Mutating a minibinder at its interface with a bacterial HAD family hydrolase

The starting design is a small helical protein of 73 residues that lays its first and third helices against a bacterial HAD family hydrolase.

Target: MRRIVVDIDNTLWDLAPVLYERLHEASPGFPHHSQWRTWSFWKGLIPADRLYRIIRDVHMEQDTFEPYRESRDFLERLRQKGFYIIIASHREKETLASTHRWLSKHDLPFDEIHLSYDKTVLFDDCWAIVDDSPMTLEKARQAGIVRAGLKNPWNETEDHPLFTDLGEIYEYLENECATAKKG

Starting binder: RRRSRREEQEEADDLIEELIEEIRSGGDSDDLRPPLRRFAKIDNPDAREVLRRIVENSSIRGPVWDSDGRRLR

This is the structural model for those sequences.
């Protein structure tokens, strides 16, 4: 069974505008998320300790937010294609209950949840990774793992398979499956 | 020359980012030791708390749950 690792933040739901609102409340003048041109968008603007506390608070409230319109269909199509779905997110263990309630509330199918700051332990058995992080995408490329992500300001200049919606990502993954069978 | 509060905060932020990058790259204890030694010299309790949380939530074999909330590993 082919294993696929699927991110949560900015992959199954739109974290960036929510995070922006919280950061702007904490630091007036914090730039809008459309201006976050690198993964390090916060440096020099807010201390790391405040950033990570705000992120943790958002994750503790995960079950109050909506997924992208296409998230359920995307995961269902992956399940129907025979993938083993691992939901993987850089989150603290204490956010598991909210995260699980959110996945259940919105009927988002999956087989495993992995909450850790280290996803590379999943690479050994992984056919594909869906993630917006330039670091994760680059590590997948170096490991020869099929990779895709949603296009965002912090990754759009990177040389990776980046798409505007999850439907396009599914089509890409399906084509990669077909190509691998012919090769 | 003693560093200002701002300079100390900037170094703490840099070290936290470096530690996160090492963890996300699958770094082992040898990779983490140099930034941790530098971090130990910074008197910033808030930054230390973030570091503690990052380390506590960085697991090579983290727990895994199924869709029913049952622990698989």
């Amino acid at each position: 069974m082919r294993r696929i690792v699927v991110d949560i933040d900015n992959t199954l739901w739109d974290l960036a505008p929510v995070l922006y609102e919280r950061l702007h409340e904490a630091s007036p003048g914090f730039p809008h998320h459309s201006q976050w041109r690198t993964w390090s968008f916060w440096k020099g603007l807010i201390p790391a300790d405040r950033l990570y506390r705000i992120i943790r608070d958002v994750h503790m409230e995960q079950d109050t937010f909506e997924p992208y319109r296409e998230s359920r269909d995307f995961l269902e199509r992956l399940r129907q294609k025979g993938f083993y779905i691992i939901i993987a997110s850089h989150r603290e263990k204490e956010t598991l209950a909210s995260t699980h309630r959110w996945l259940s509330k919105h009927d988002l199918p999956f087989d495993e949840i992995h909450l850790s700051y280290d996803k590379t332990v999943l690479f050994d058995d992984c056919w594909a990774i869906v993630d917006d992080s330039p670091m994760t995408l680059e590590k997948a490329r170096q490991a020869g793992i099929v990779r895709a992500g949603l296009k965002n300001p912090w990754n759009e200049t990177e040389d990776h398979p980046l798409f505007t919606d999850l439907g396009e990502i599914y089509e890409y993954l399906e084509n990669e499956c077909a190509t691998a069978k012919k090769g | 020359r003693r560093r200002s509060r701002r300079e100390e905060q900037e170094e703490a932020d840099d070290l936290i980012e470096e530690l996160i990058e090492e963890i996300r790259s699958g770094g082992d204890s040898d990779d983490l030791r140099p930034p941790l030694r530098r971090f130990a010299k910074i008197d910033n309790p808030d930054a230390r708390e973030v570091l503690r949380r990052i380390v506590e939530n960085s697991s090579i074999r983290g727990p895994v749950w199924d869709s029913d909330g049952r622990r698989l590993r």

The first helix runs from the target's Trp42, Lys43, Pro47 and Ala48, past Tyr52, to Tyr117, Asp118, His90 and Met135. The third faces the target's Asp49, Tyr52, Arg56 and the loop around Glu92, and the binder's tail continues along the strand that carries Ile113. All structures here are predicted, and every effect on binding is a judgment computed from those models, with nothing measured. Each design is compared with its parent, the best design up to that point.

The first design combines R24Q, in the first helix, with S59D, in the loop after the third, and predicted binding is much stronger. Arg24 lay against the target's Trp39, His90 and Met135, whereas the shorter, neutral Gln24 keeps only the packing and hydrogen bonding with His90. Asp59 hydrogen-bonds to the target's Ser116, which Ser59 reached through its backbone, and takes over from the binder's Ile60 in touching Val121. The binder's Glu56 and Asn57 also give up backbone hydrogen bonds. Neither mutation is tested alone, so the credit cannot be divided. Both are carried forward.

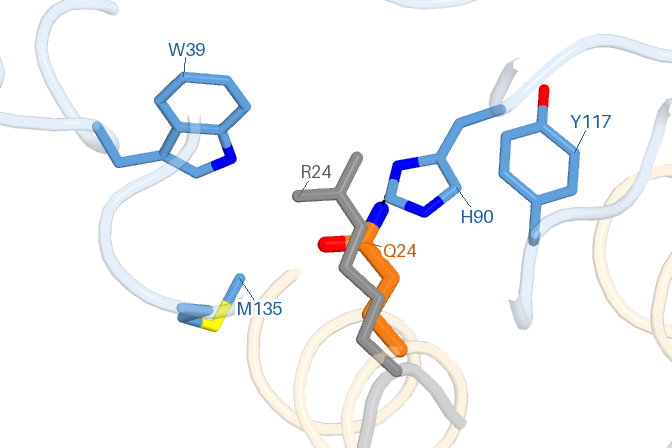
R24Q beside the target's Trp39, His90, Tyr117 and Met135, with the old side chain gray, the new one orange and target residues blue. Only one of the repeated predictions is pictured each time, with dashes for its possible hydrogen bonds; only those that persist from model to model count as bonds in the text.

With I16M, predicted affinity decreases sharply. Ile16, in the first helix, rests on the target's Ala48, and the methionine variant yields no reliable pose from which to read new contacts. A compact, branched side chain may fit against that alanine better than a long, flexible one.

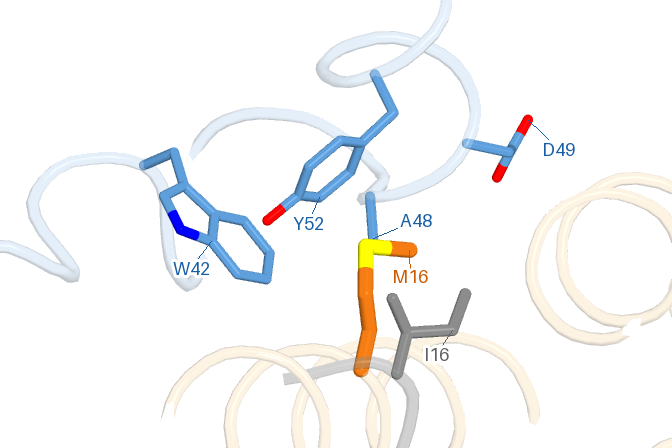
I16M laid onto the parent's pose, near the target's Trp42, Ala48, Asp49 and Tyr52.

N57H, at the end of the third helix, is disfavored by the calculation. Asn57 sits against the target's Glu92 and Tyr117, hydrogen-bonds to the backbone of Lys93, and pairs its own backbone with that of Tyr117. Histidine keeps all of this, touches Lys93 more closely and adds a hydrogen bond to Glu94. The contacts therefore do not explain the loss, though the ring may be too bulky here.

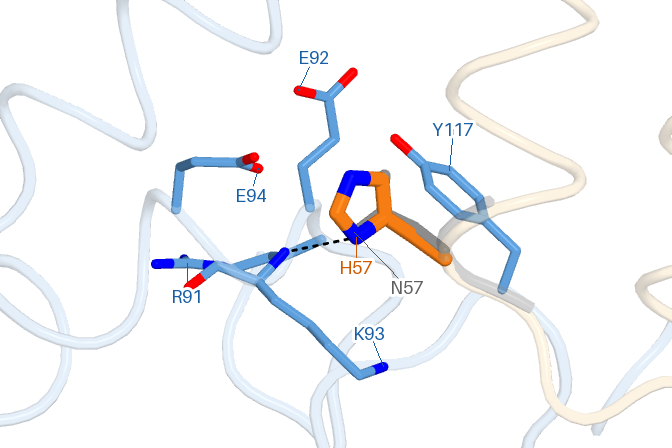
N57H among the target's Glu92, Lys93, Glu94 and Tyr117.

Predicted binding is weaker with D14I. Asp14, on the first helix, forms a salt bridge with the target's Lys43, which isoleucine only grazes. The likely cost is the lost charge pair, since a hydrocarbon offers nothing to the lysine's amino group.

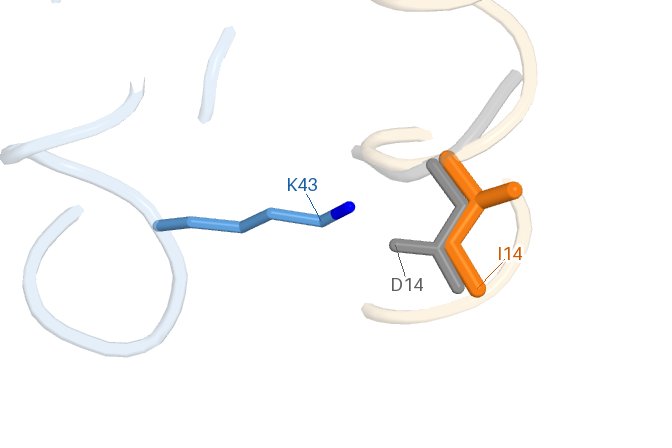
D14I opposite the target's Lys43.

The calculation strongly disfavors Q24Y. Gln24 leans on the target's His90 and hydrogen-bonds to it, but with tyrosine the complex cannot be placed with confidence. Arginine and glutamine both reach His90 with flexible polar side chains, and a rigid aromatic ring may be unable to adapt in the same way.

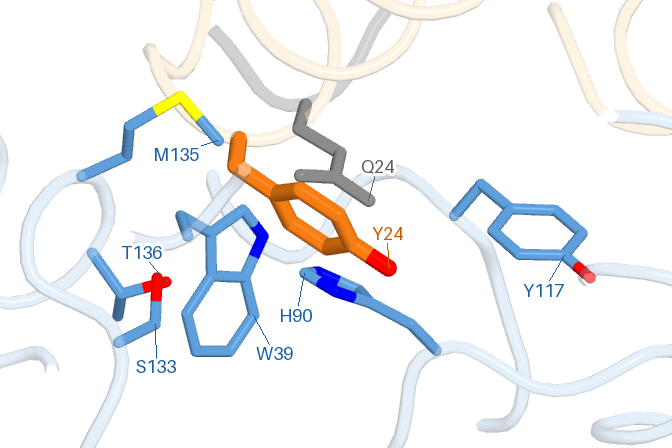
Q24Y laid onto the parent's pose, near the target's Trp39, His90, Tyr117 and Met135.

I16R makes predicted binding much weaker. In place of the isoleucine's contact with the target's Ala48, Arg16 forms a salt bridge with Asp49 and comes close to the target's similarly charged Arg53. The pose shifts: the binder's Glu17 and Ile20 move onto Ala48, while Gln9 leaves Pro47 and Asp13 leaves both Trp42 and Pro47. Taken with the methionine result, this suggests that a long side chain at position 16 unseats the helix, even when it finds a charge partner.

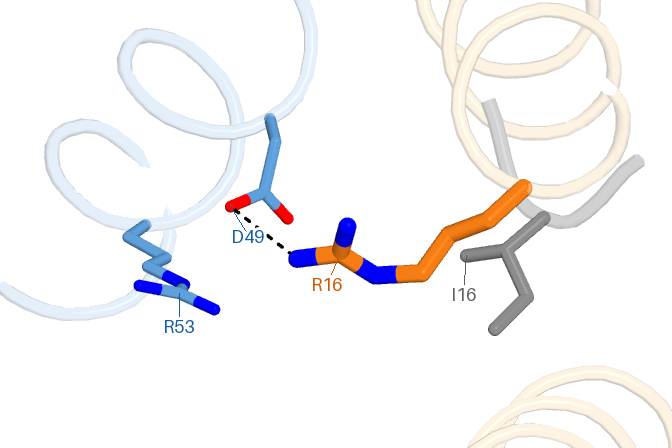
I16R with the target's Asp49 and Arg53, the old binder laid onto the new pose.

For V50L, in the third helix, predicted affinity increases. Val50 contacts the target's Asp49 and Tyr52, and leucine holds both while extending to Ala48. The binder's Ile54 loses its contact with Tyr52, but the extra carbon probably covers this largely nonpolar patch more fully. Leu50 becomes part of the parent.

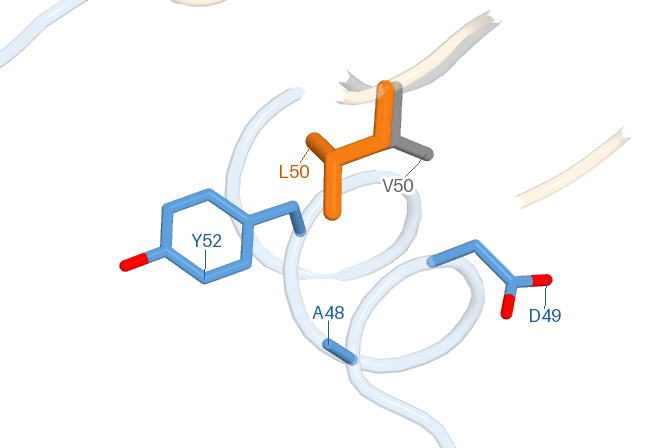
V50L against the target's Ala48, Asp49 and Tyr52.

I23K weakens predicted binding. Ile23, toward the end of the first helix, nestles against the target's Tyr117 and Asp118. Lysine makes a salt bridge with Asp118 but lets go of Tyr117. Elsewhere, the binder's Asp13 gains contact with Lys43, and Gln24 with Trp39. These additions apparently do not make up for the nonpolar contact with the tyrosine.

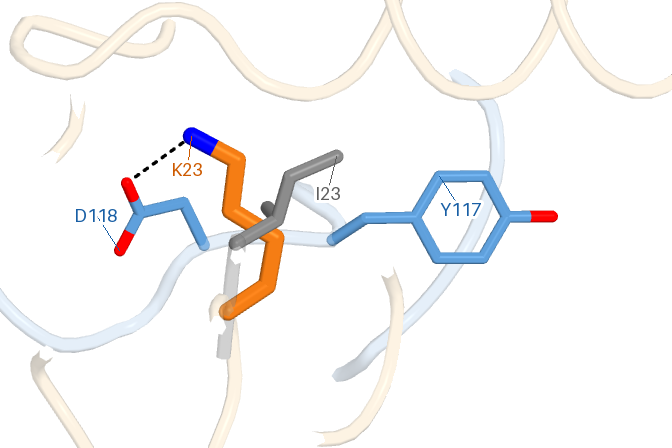
I23K beside the target's Tyr117 and Asp118.

At the same position, I23T brings a large decrease in predicted affinity. Threonine is branched like isoleucine but smaller and polar, and it hardly reaches the target's Tyr117 or Asp118. Both substitutions thus give up packing on Tyr117, and threonine may fare worse than lysine because it loses hold of Asp118 as well.

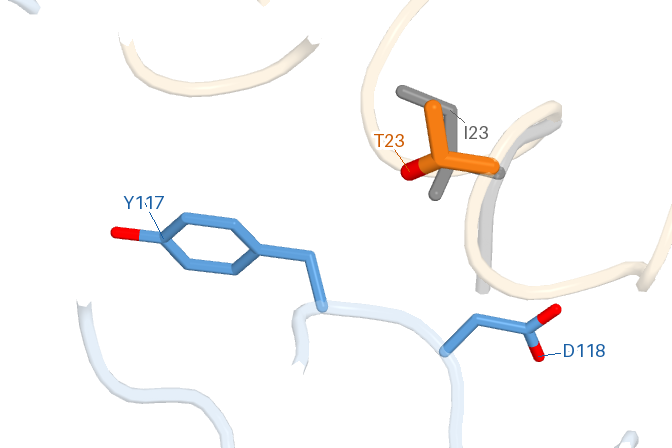
I23T beside the target's Tyr117 and Asp118.

E17N leaves predicted binding about the same. Glu17, in the first helix, hydrogen-bonds to the target's Ser40, lies against Trp42 and Lys43, and forms a salt bridge with that lysine. Asparagine retains only the packing, while the binder's Gln24 gains a hydrogen bond to Trp39 and Asp13 eases away from the like charge of Asp49. Those changes may offset the losses, or Asp14 may be partner enough for Lys43. The parent keeps Glu17.

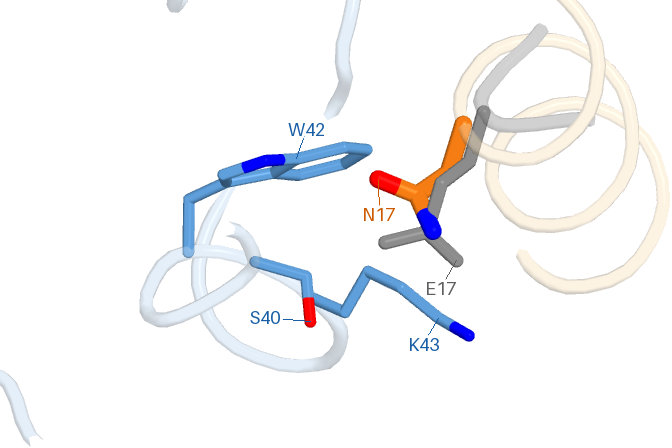
E17N near the target's Ser40, Trp42 and Lys43.

Predicted affinity decreases with N57Q. Glutamine still touches the target's Glu92 and hydrogen-bonds to the Lys93 backbone, but it loses both the packing and the backbone pairing with Tyr117. The binder's Arg53 also stops packing against Glu92. Since histidine is disfavored too, the site seems sized for asparagine's short amide.

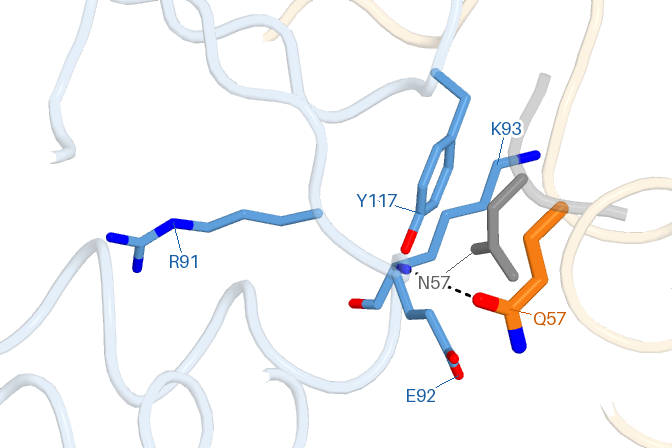
N57Q among the target's Arg91, Glu92, Lys93 and Tyr117.

I20M is favored by the calculation. From the first helix, Ile20 packs against the target's Tyr52, whereas methionine spans both Tyr52 and Tyr117. Its flexible, sulfur-containing chain suits aromatic rings, and here, unlike at position 16, the extra length seems to have somewhere useful to go. Met20 is carried forward.

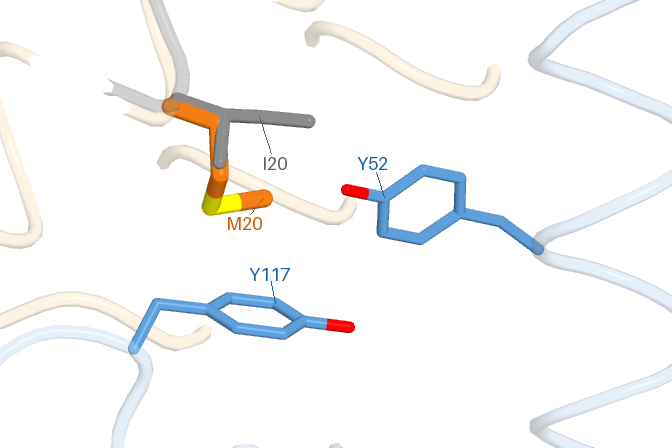
I20M with the target's Tyr52 and Tyr117.

S58A makes no appreciable difference to predicted affinity. This loop residue, just past the third helix, only brushes the target's Ser116 and Tyr117 as either serine or alanine. The hydroxyl appears to contribute little, and the mutation is not kept.

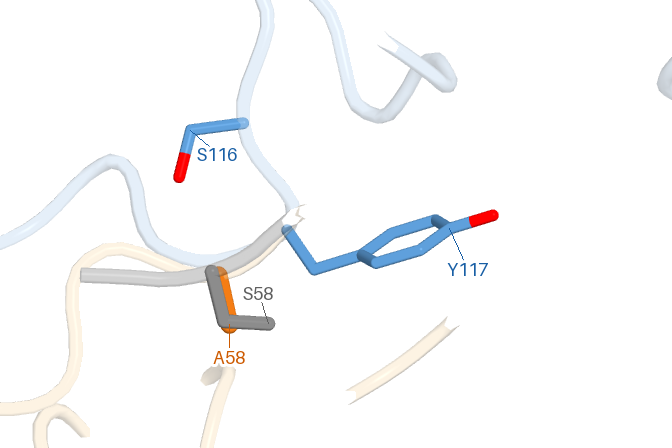
S58A near the target's Ser116 and Tyr117.

Predicted binding is essentially unchanged by D46A. Asp46, in the third helix, lies against the target's Asp49, and alanine preserves the contact without the neighboring negative charge. Removing a like-charge pair might be expected to help, so this repulsion is presumably mild. The parent retains Asp46.

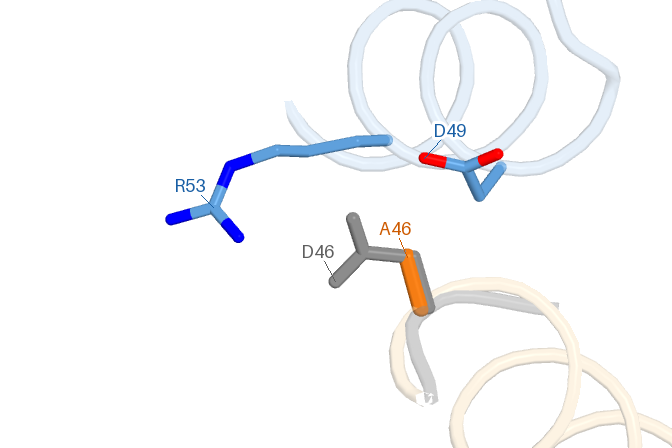
D46A near the target's Asp49 and Arg53.

The calculation is indifferent to R6A. Neither arginine nor alanine at this early position in the first helix makes a lasting contact with the target, which probably explains the result. Arg6 stays.

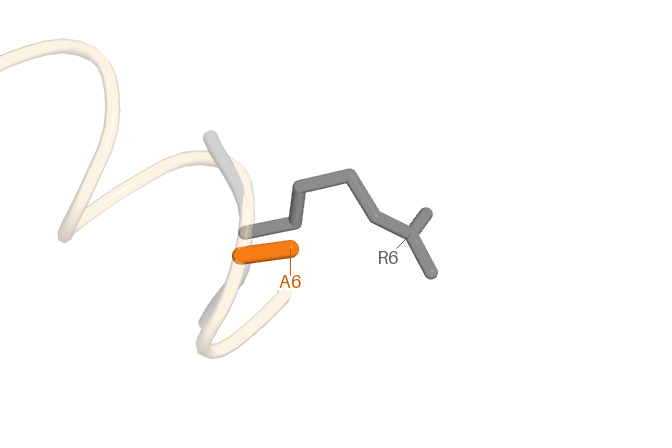
R6A, with no target residue close enough to be drawn.

With E21N, predicted affinity holds about level. Glu21, in the first helix, touches the target's Met135, and asparagine does the same. That contact does not seem to depend on the negative charge, and the parent is unchanged.

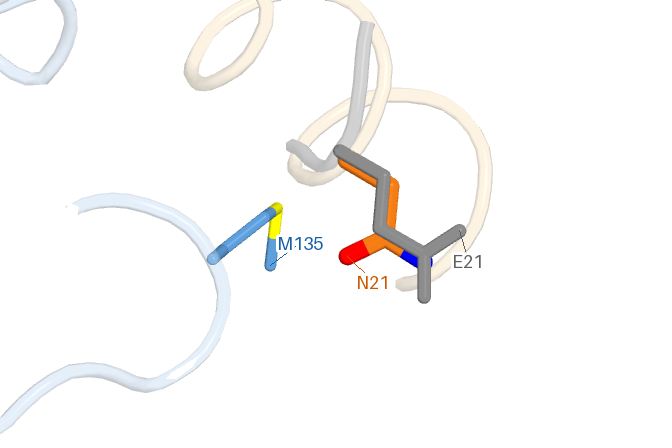
E21N beside the target's Met135.

Pairing E21N with D31A also leaves predicted binding about where it was. Asn21 again replaces the glutamate against the target's Met135, while position 31, in the second helix, has no steady contact with the target as aspartate or alanine. Since E21N alone is neutral, D31A appears to add little, and neither is kept.

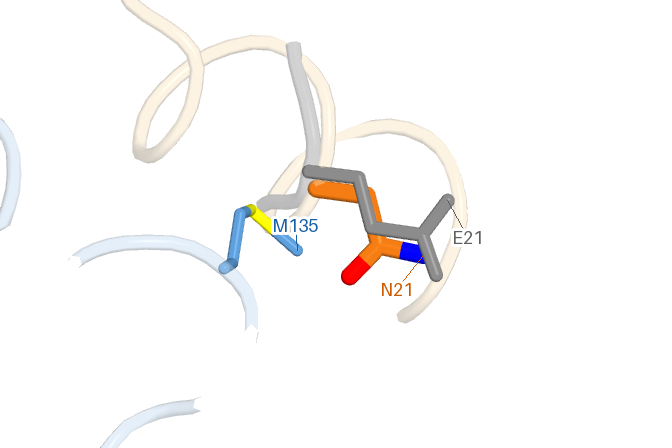
E21N beside the target's Met135, in the design that also carries D31A.

The best design overall carries I20M, R24Q, V50L and S59D. Its interface is modelled with confidence, and its predicted binding is much stronger than that of the starting design.

Final binder: RRRSRREEQEEADDLIEELMEEIQSGGDSDDLRPPLRRFAKIDNPDARELLRRIVENSDIRGPVWDSDGRRLR

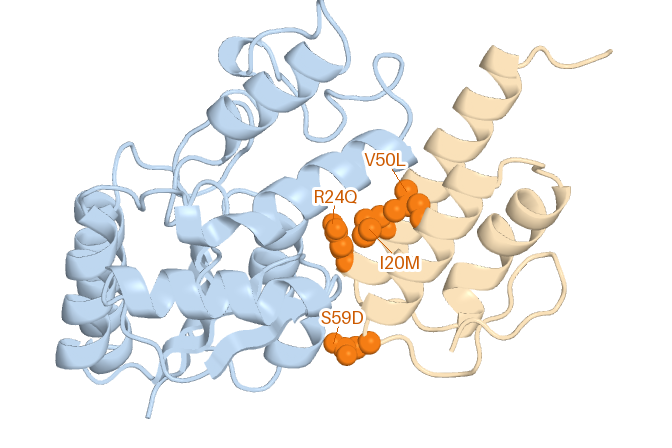
The final complex, with the target pale blue, the binder pale orange and the side chains that differ from the start as orange spheres.

For this target, the predictions favor well-fitted hydrophobic side chains over Ala48, Tyr52 and Tyr117. On the binder, that means a compact isoleucine at position 16 against Ala48, a methionine at 20 spanning the tyrosines, an isoleucine at 23 against Tyr117 and Asp118, and a leucine at 50 reaching from Tyr52 to Ala48. Around that core they favor an acidic residue at 14 for the target's Lys43 and a short amide at 57 for the backbone of Lys93 and Tyr117. Glutamine at 24, facing His90, and aspartate at 59, facing Ser116, are supported as a pair. Binder positions 6, 17, 21, 31, 46 and 58 tolerate the substitutions tried, without gain.

The predictions argue against long side chains at binder position 16, polar or charged ones at 23, an aromatic ring at 24, larger residues at 57 and loss of the charge at 14. In these models, a new salt bridge does not repay the loss of close nonpolar packing on the target's Ala48 or Tyr117.